Substitutions in a minibinder against a bacterial transcriptional regulator

The binder covered a surface of this bacterial transcriptional regulator made of strands, neighbouring helices and loops, where hydrophobic side chains lay among charged ones. All structures and binding changes described here were computed, not measured.

Target sequence: MADKKIVDEIHKIANRRGNGQLRREIWADQYGVVTRYNLAYINHRLSQGDNGRVIGYDNAHGFHHRHYLGGIEAVDFISFEQIEDCFQKDWTSLRRN

Starting binder sequence: SREELEAEERRLKKKAAELAKMLSETEDMDEATKIAFNLLGFLLQLGEKGEAQAEEVSAFLAQ

A model of the two together, with the target as the first chain:
């Protein structure tokens, strides 16, 4: 049975909170298990490349990877919750520093 | 299985409730923003059951 996209949202972040947008796309199977994801923090003031994506995590093309200021690196996958946690820590760190 | 689906829903609801409580107790703006972002992720996975609260949290992040 084909996976379904259960989340497809963009959320604006107030300037005082760091500005930019958070994108979430999540797909799950019939049992509610996340099978595909695309998480992105977009801020055109911080990144001119990659359509403004400062930080991202996705598992497109058969492996889990992290986008960081135009670079790409493979990441170890433990759970989707762990990916969300890494994403949260990354964008929070960048918006402050 | 249906049992697995219902267990996952219960897990998501419990986690969302914990984060909502933390958000209500947090005075630091940066920490509140981190908690709200995390909370939003769990609420969105709940679909219709989390939709109203997800909208509130999304509005919070935009203010």
């Amino acid at each position: 049975m084909a996976d379904k996209k259960i989340v497809d949202e963009i959320h604006k972040i107030a300037n005082r909170r760091g500005n930019g947008q958070l994108r979430r796309e999540i797909w799950a199977d019939q049992y509610g298990v996340v099978t595909r994801y695309n998480l992105a923090y977009i801020n055109h003031r911080l990144s001119q490349g990659d359509n403004g994506r400062v930080i991202g995590y996705d598992n497109a093309h058969g492996f889990h990877h992290r986008h960081y200021l135009g670079g790409i690196e493979a990441v170890d996958f433990i759970s989707f919750e762990q990916i969300e946690d890494c994403f949260q820590k990354d964008w929070t760190s960048l918006r402050r520093n | 299985s249906r049992e697995e689906l219902e267990a996952e829903e219960r897990r998501l609801k419990k986690k969302a409730a914990e984060l909502a409580k933390m958000l209500s107790e947090t005075e630091d703006m940066d920490e509140a923003t981190k908690i709200a972002f995390n909370l939003l992720g769990f609420l969105l996975q709940l679909g219709e059951k989390g939709e109203a609260q997800a909208e509130e949290v999304s509005a919070f992040l935009a203010q």

The binder had three helices. Helix 2 supplied most of the interface, reaching both strands and helices of the target. Helix 1 met target Y31 and E81, while helix 3 ran beside the target segment from H11 to R17. Each mutant was made from, and compared with, the current lead, meaning the best design up to that point.

Following L61A, the target was predicted to be bound far worse than by the starting design. In helix 3, L61 had rested against target I13 and shared a backbone hydrogen bond with target A14. Alanine removed most of that side chain, but the mutant could not be placed reliably, so lost packing was only a possible cause.

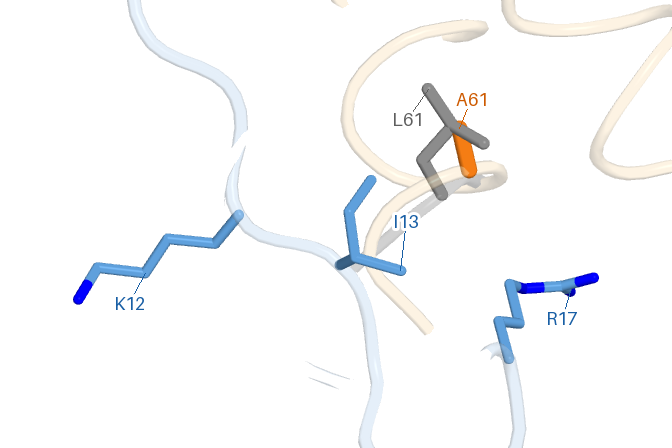
L61A laid onto the earlier pose, with the old side chain gray, the new one orange, and target K12, I13 and R17 blue. Each close-up shows one of several predicted models, with close polar atoms joined by dashes; some don't hold up in repeat predictions, and the text doesn't count them.

The binder bearing A62Y was expected to engage the target far less tightly than the current lead. A62, in helix 3, had only grazed target K12 and A14. A tyrosine ring may have been too large there, although no dependable complex emerged to show this.

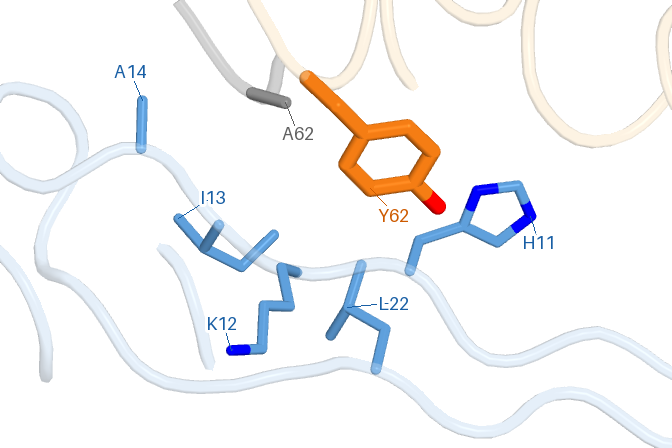
A62Y with target H11, K12, I13, A14 and L22.

With D30Q and L40Y together, modelled binding appeared greatly diminished. In helix 2, D30 had formed salt bridges with target R95 and R96, and L40 had leaned on target H11. One substitution removed a charge and the other added bulk, but the mutant's position was uncertain and their effects could not be separated.

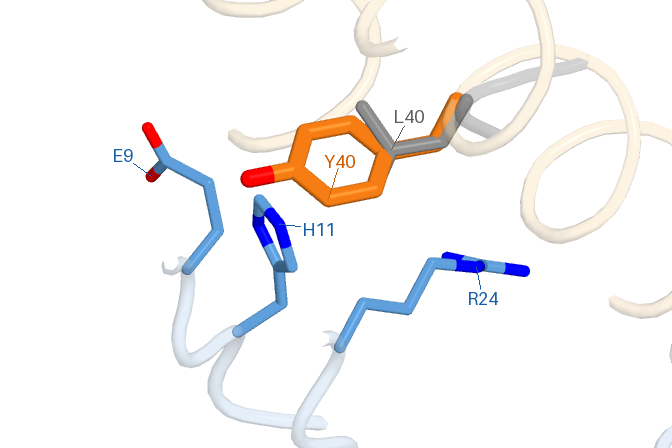
L40Y laid onto the earlier pose, with target E9, H11 and R24.

Weaker binding was computed for M29W with K34H. These helix 2 positions had contacted target R16 and Q88, respectively. Both traded a flexible chain for a rigid ring, which might have fitted less easily, but no trustworthy arrangement emerged and neither could be blamed alone.

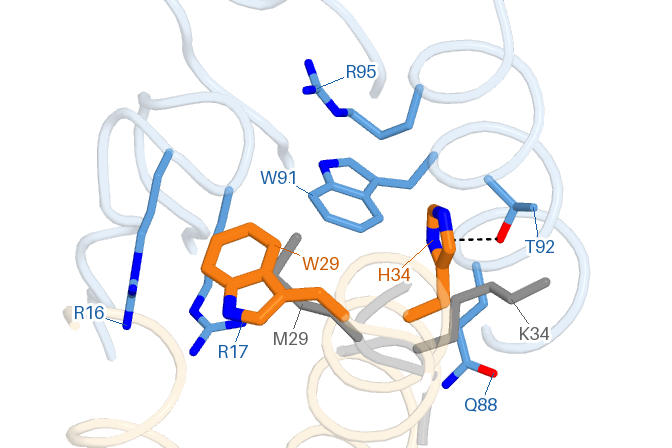
K34H and M29W with target R16, R17, Q88, W91, T92 and R95.

F37Q read as a loss in predicted affinity. The ring of F37, in helix 2, had lain against target L22, Q88 and W91, while its backbone hydrogen-bonded to target R24. A polar amide plausibly suited this partly hydrophobic patch poorly, though the new contacts remained unresolved.

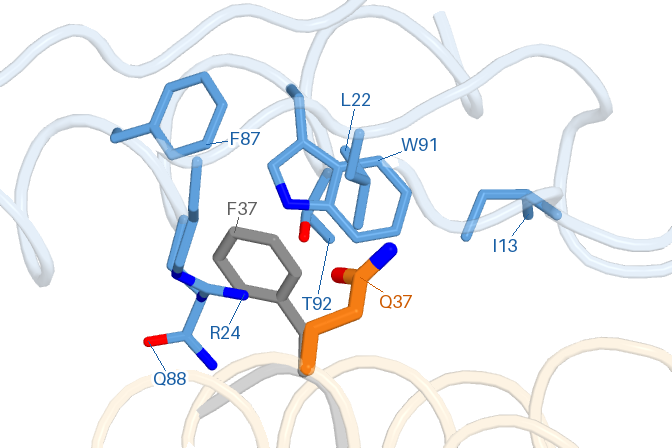
F37Q laid onto the earlier pose, with target I13, L22, R24, F87, Q88, W91 and T92.

L61Y in the binder greatly weakened predicted binding and left its placement in doubt. Both a smaller and a larger residue had now fared badly, suggesting that the space beside target I13 suited the size and shape of leucine.

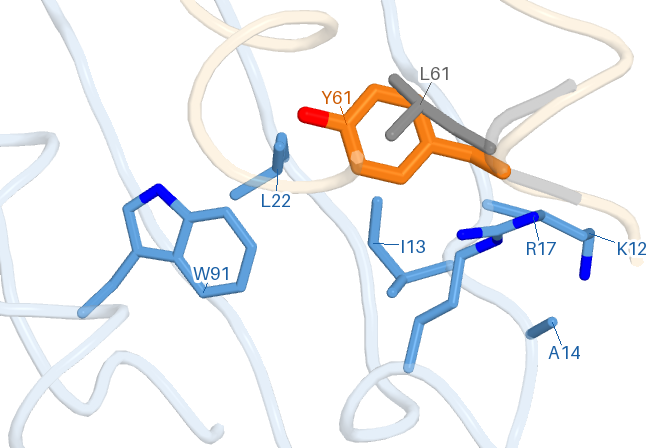
L61Y laid onto the earlier pose, with target K12, I13, A14, R17, L22 and W91.

After E8N, the target was predicted to be bound far better, and this mutant replaced the starting design as the current lead. In helix 1, E8 had scarcely reached target G32, whereas N8 hydrogen-bonded to its backbone. An asparagine side chain can donate a hydrogen bond, which a charged glutamate cannot, and this probably explained the gain. Elsewhere, binder F37 lost contact with target Q88.

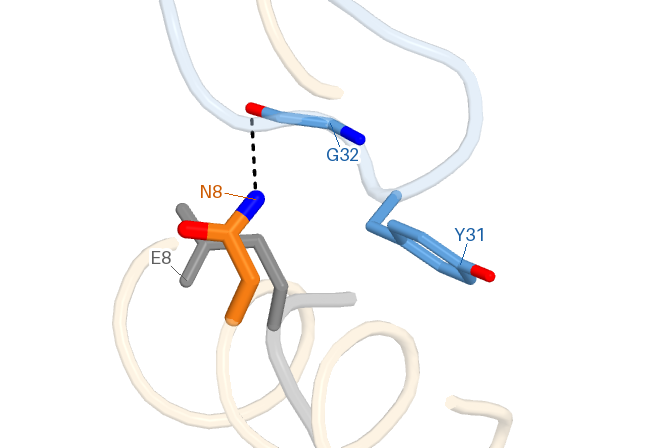
E8N with target Y31 and G32.

The mutant carrying L61V and Q63I was modelled as engaging the target less tightly than the current lead. V61 only brushed target A14 and R17, losing leucine's backbone hydrogen bond to A14, and binder S58 lost its bond to target H11. At the binder's tail, I63 kept the backbone bond to target R16. The contacts pointed toward position 61, but neither substitution was tested alone.

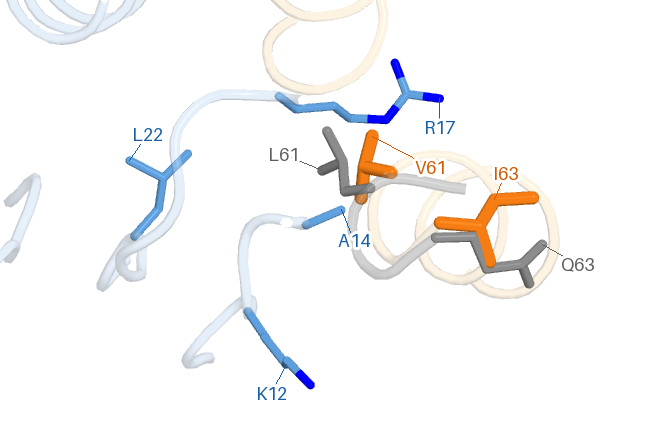
L61V and Q63I with target K12, A14, R17 and L22.

In the presence of Q45R, predicted binding appeared diminished. Q45, in helix 2, had touched target F80. Arginine kept that contact, reached target I26 and formed a salt bridge with target E81, while binder N38 lost contact with target Q88. The local contacts looked favorable and did not explain the result.

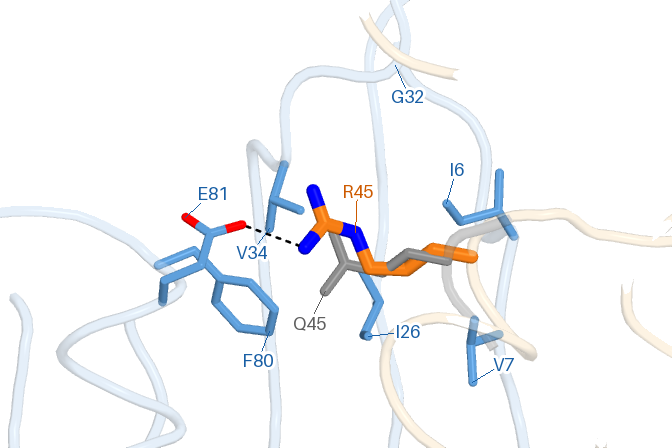
Q45R with target I6, V7, I26, G32, V34, F80 and E81.

The computation for N38S gave weaker binding. N38, in helix 2, had sat against target Q88, which serine hardly touched. Serine preserved the polarity but was probably too short to span the gap.

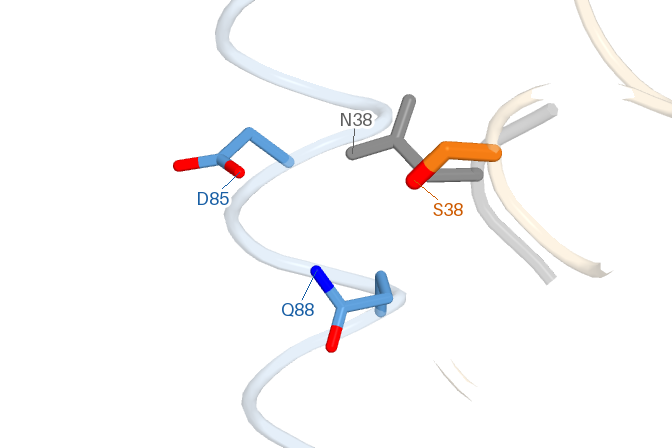
N38S with target D85 and Q88.

L40F amounted to a large loss in expected affinity. Leucine had rested on target H11, and the mutant found no convincing position on the target. An aromatic ring may have crowded this strand surface, a reading consistent with the earlier pair containing L40Y.

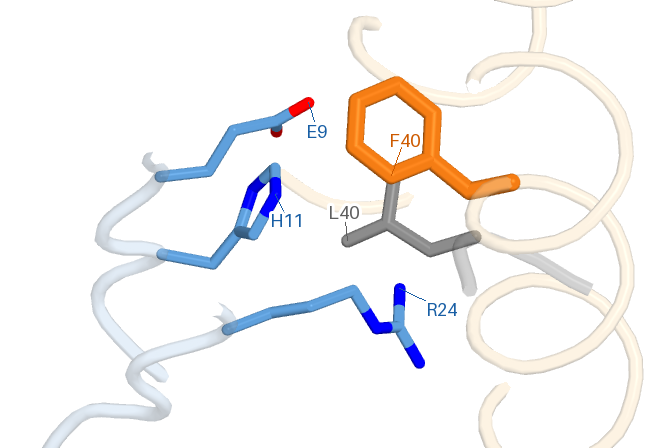
L40F with target E9, H11 and R24.

L5Y left predicted binding about as it was and was not carried forward. Leucine and tyrosine at this helix 1 position both lay against target Y31, so the ring apparently added little to what leucine already provided.

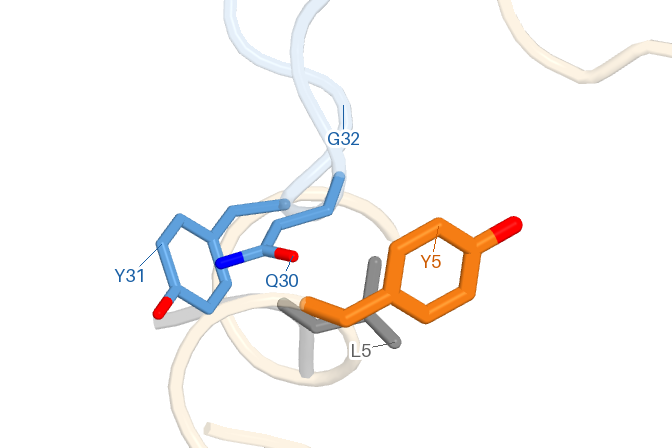
L5Y with target Q30, Y31 and G32.

Following N8G, the target was expected to be bound far worse than by the current lead. The hydrogen bond to target G32 disappeared, and glycine made no lasting contact in its place. This supported a role for the asparagine amide, although glycine's flexibility might also have loosened helix 1.

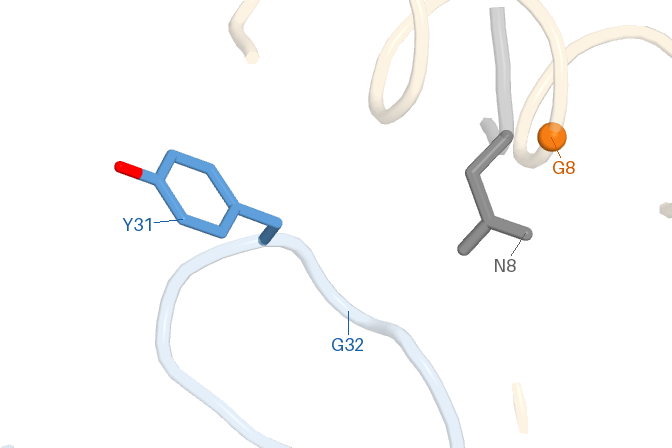
N8G with target Y31 and G32.

The binder bearing E4R and K34R was predicted to engage the target more tightly and became the current lead. In helix 1, R4 settled against target Y31, which glutamate had only skimmed. In helix 2, R34 kept lysine's contacts with target Q88 and T92, reached target K89 and formed a salt bridge with target D85. Either arginine could have supplied the gain, which came despite lost hydrogen bonds from helix 3 to target H11 and A14.

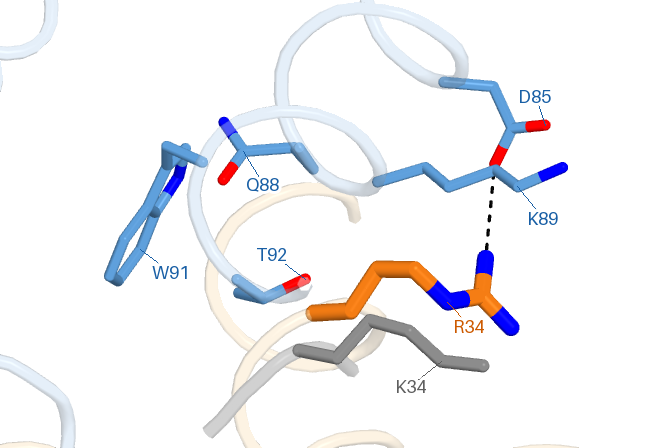
K34R with target D85, Q88, K89, W91 and T92.

With D30F, computed binding appeared sharply diminished. Phenylalanine still touched target R95 but could not replace aspartate's salt bridges to target R95 and R96. Together with the pair containing D30Q, this suggested that these arginines needed a negatively charged partner.

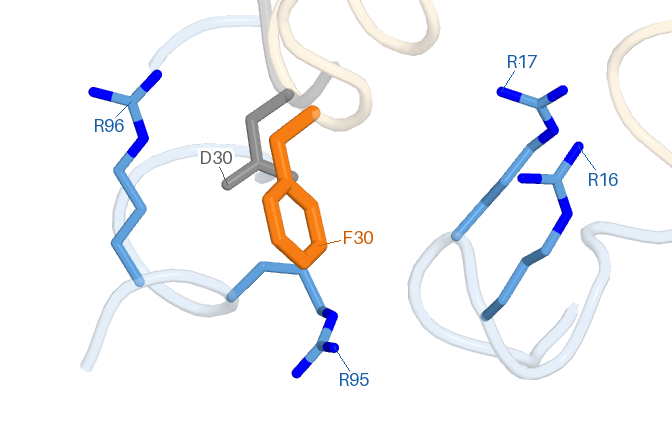
D30F with target R16, R17, R95 and R96.

Tighter binding was computed for F37A, which joined the current lead. Alanine gave up the ring's contacts with target H11, I13, L22 and W91, kept the backbone hydrogen bond to target R24 and touched target Q88. Meanwhile, binder L61 regained its packing against target I13 and its backbone bond with target A14. Removing the ring may have let helix 3 seat better, without introducing a polar group as glutamine had in an earlier background.

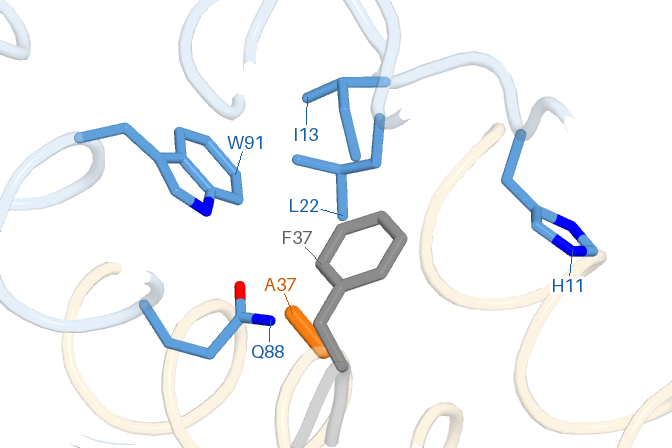
F37A with target H11, I13, L22, Q88 and W91.

R34D came out as a loss in predicted affinity. Aspartate hydrogen-bonded to target T92 and paired with target R95 and R96, but the salt bridge to target D85 vanished, as did binder N38's hydrogen bond to that residue. The links to D85 were perhaps worth more than another acid beside arginines that binder D30 could already reach.

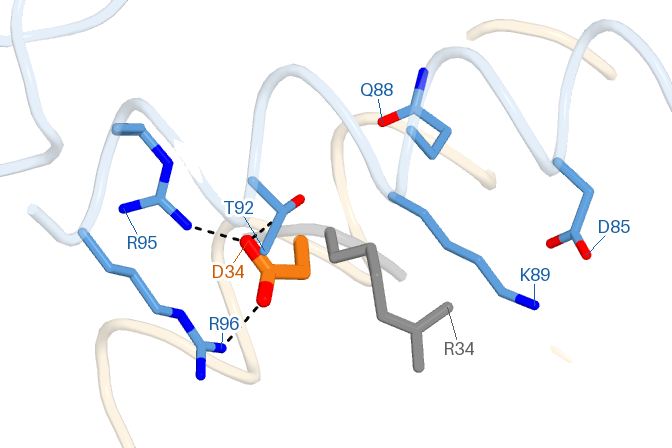
R34D with target D85, Q88, K89, T92, R95 and R96.

A37T in the binder weakened modelled binding. Threonine retained the backbone bond to target R24, added packing against target L22 and W91, and hydrogen-bonded to target Q88. These contacts did not account for the loss, though threonine's polar, branched side chain generally suits a helix less well than alanine's.

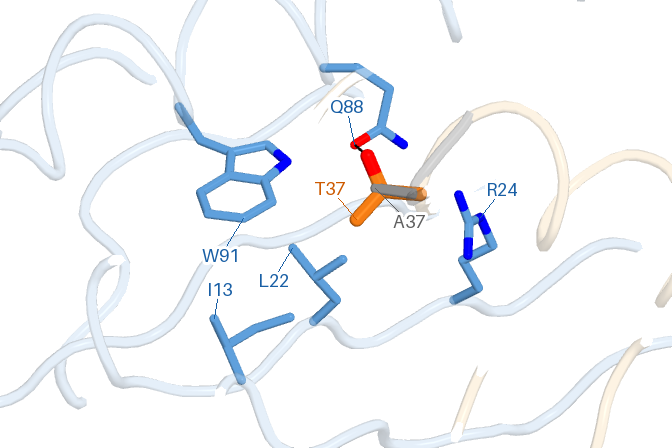
A37T with target I13, L22, R24, Q88 and W91.

The best design overall carried E4R, E8N, K34R and F37A, and was predicted to bind far better than the start, with a confidently modelled interface.

Final binder sequence: SRERLEANERRLKKKAAELAKMLSETEDMDEATRIAANLLGFLLQLGEKGEAQAEEVSAFLAQ

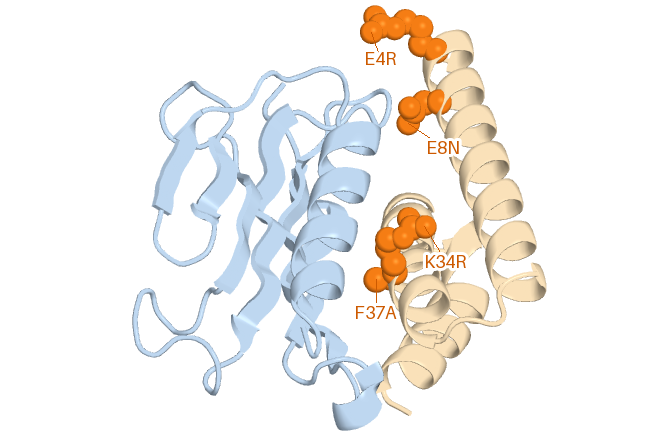
The whole final complex, with the target pale blue, the binder pale orange and the side chains that differ from the start as orange spheres.

Against this target, the predictions favored matched charges along helix 2, with an acid at binder position 30 facing target R95 and arginine at 34 facing target D85, although R34's benefit was seen only alongside R4. They favored asparagine at binder position 8 for the backbone of target G32, and at 38 for target D85 and Q88. Leucine suited binder positions 40 and 61, against target H11 and I13, while alanine did best at 37, where the backbone bonded to target R24. Binder position 5 accepted leucine or tyrosine against target Y31.

The binder substitutions to avoid, by these predictions, were aromatic rings at 40, 61 or 62, shorter side chains at 8, 38 or 61, polar ones at 37, loss of the acid at 30, an acid at 34 and arginine at 45. Added contacts alone were a poor guide, and fit appeared to matter more.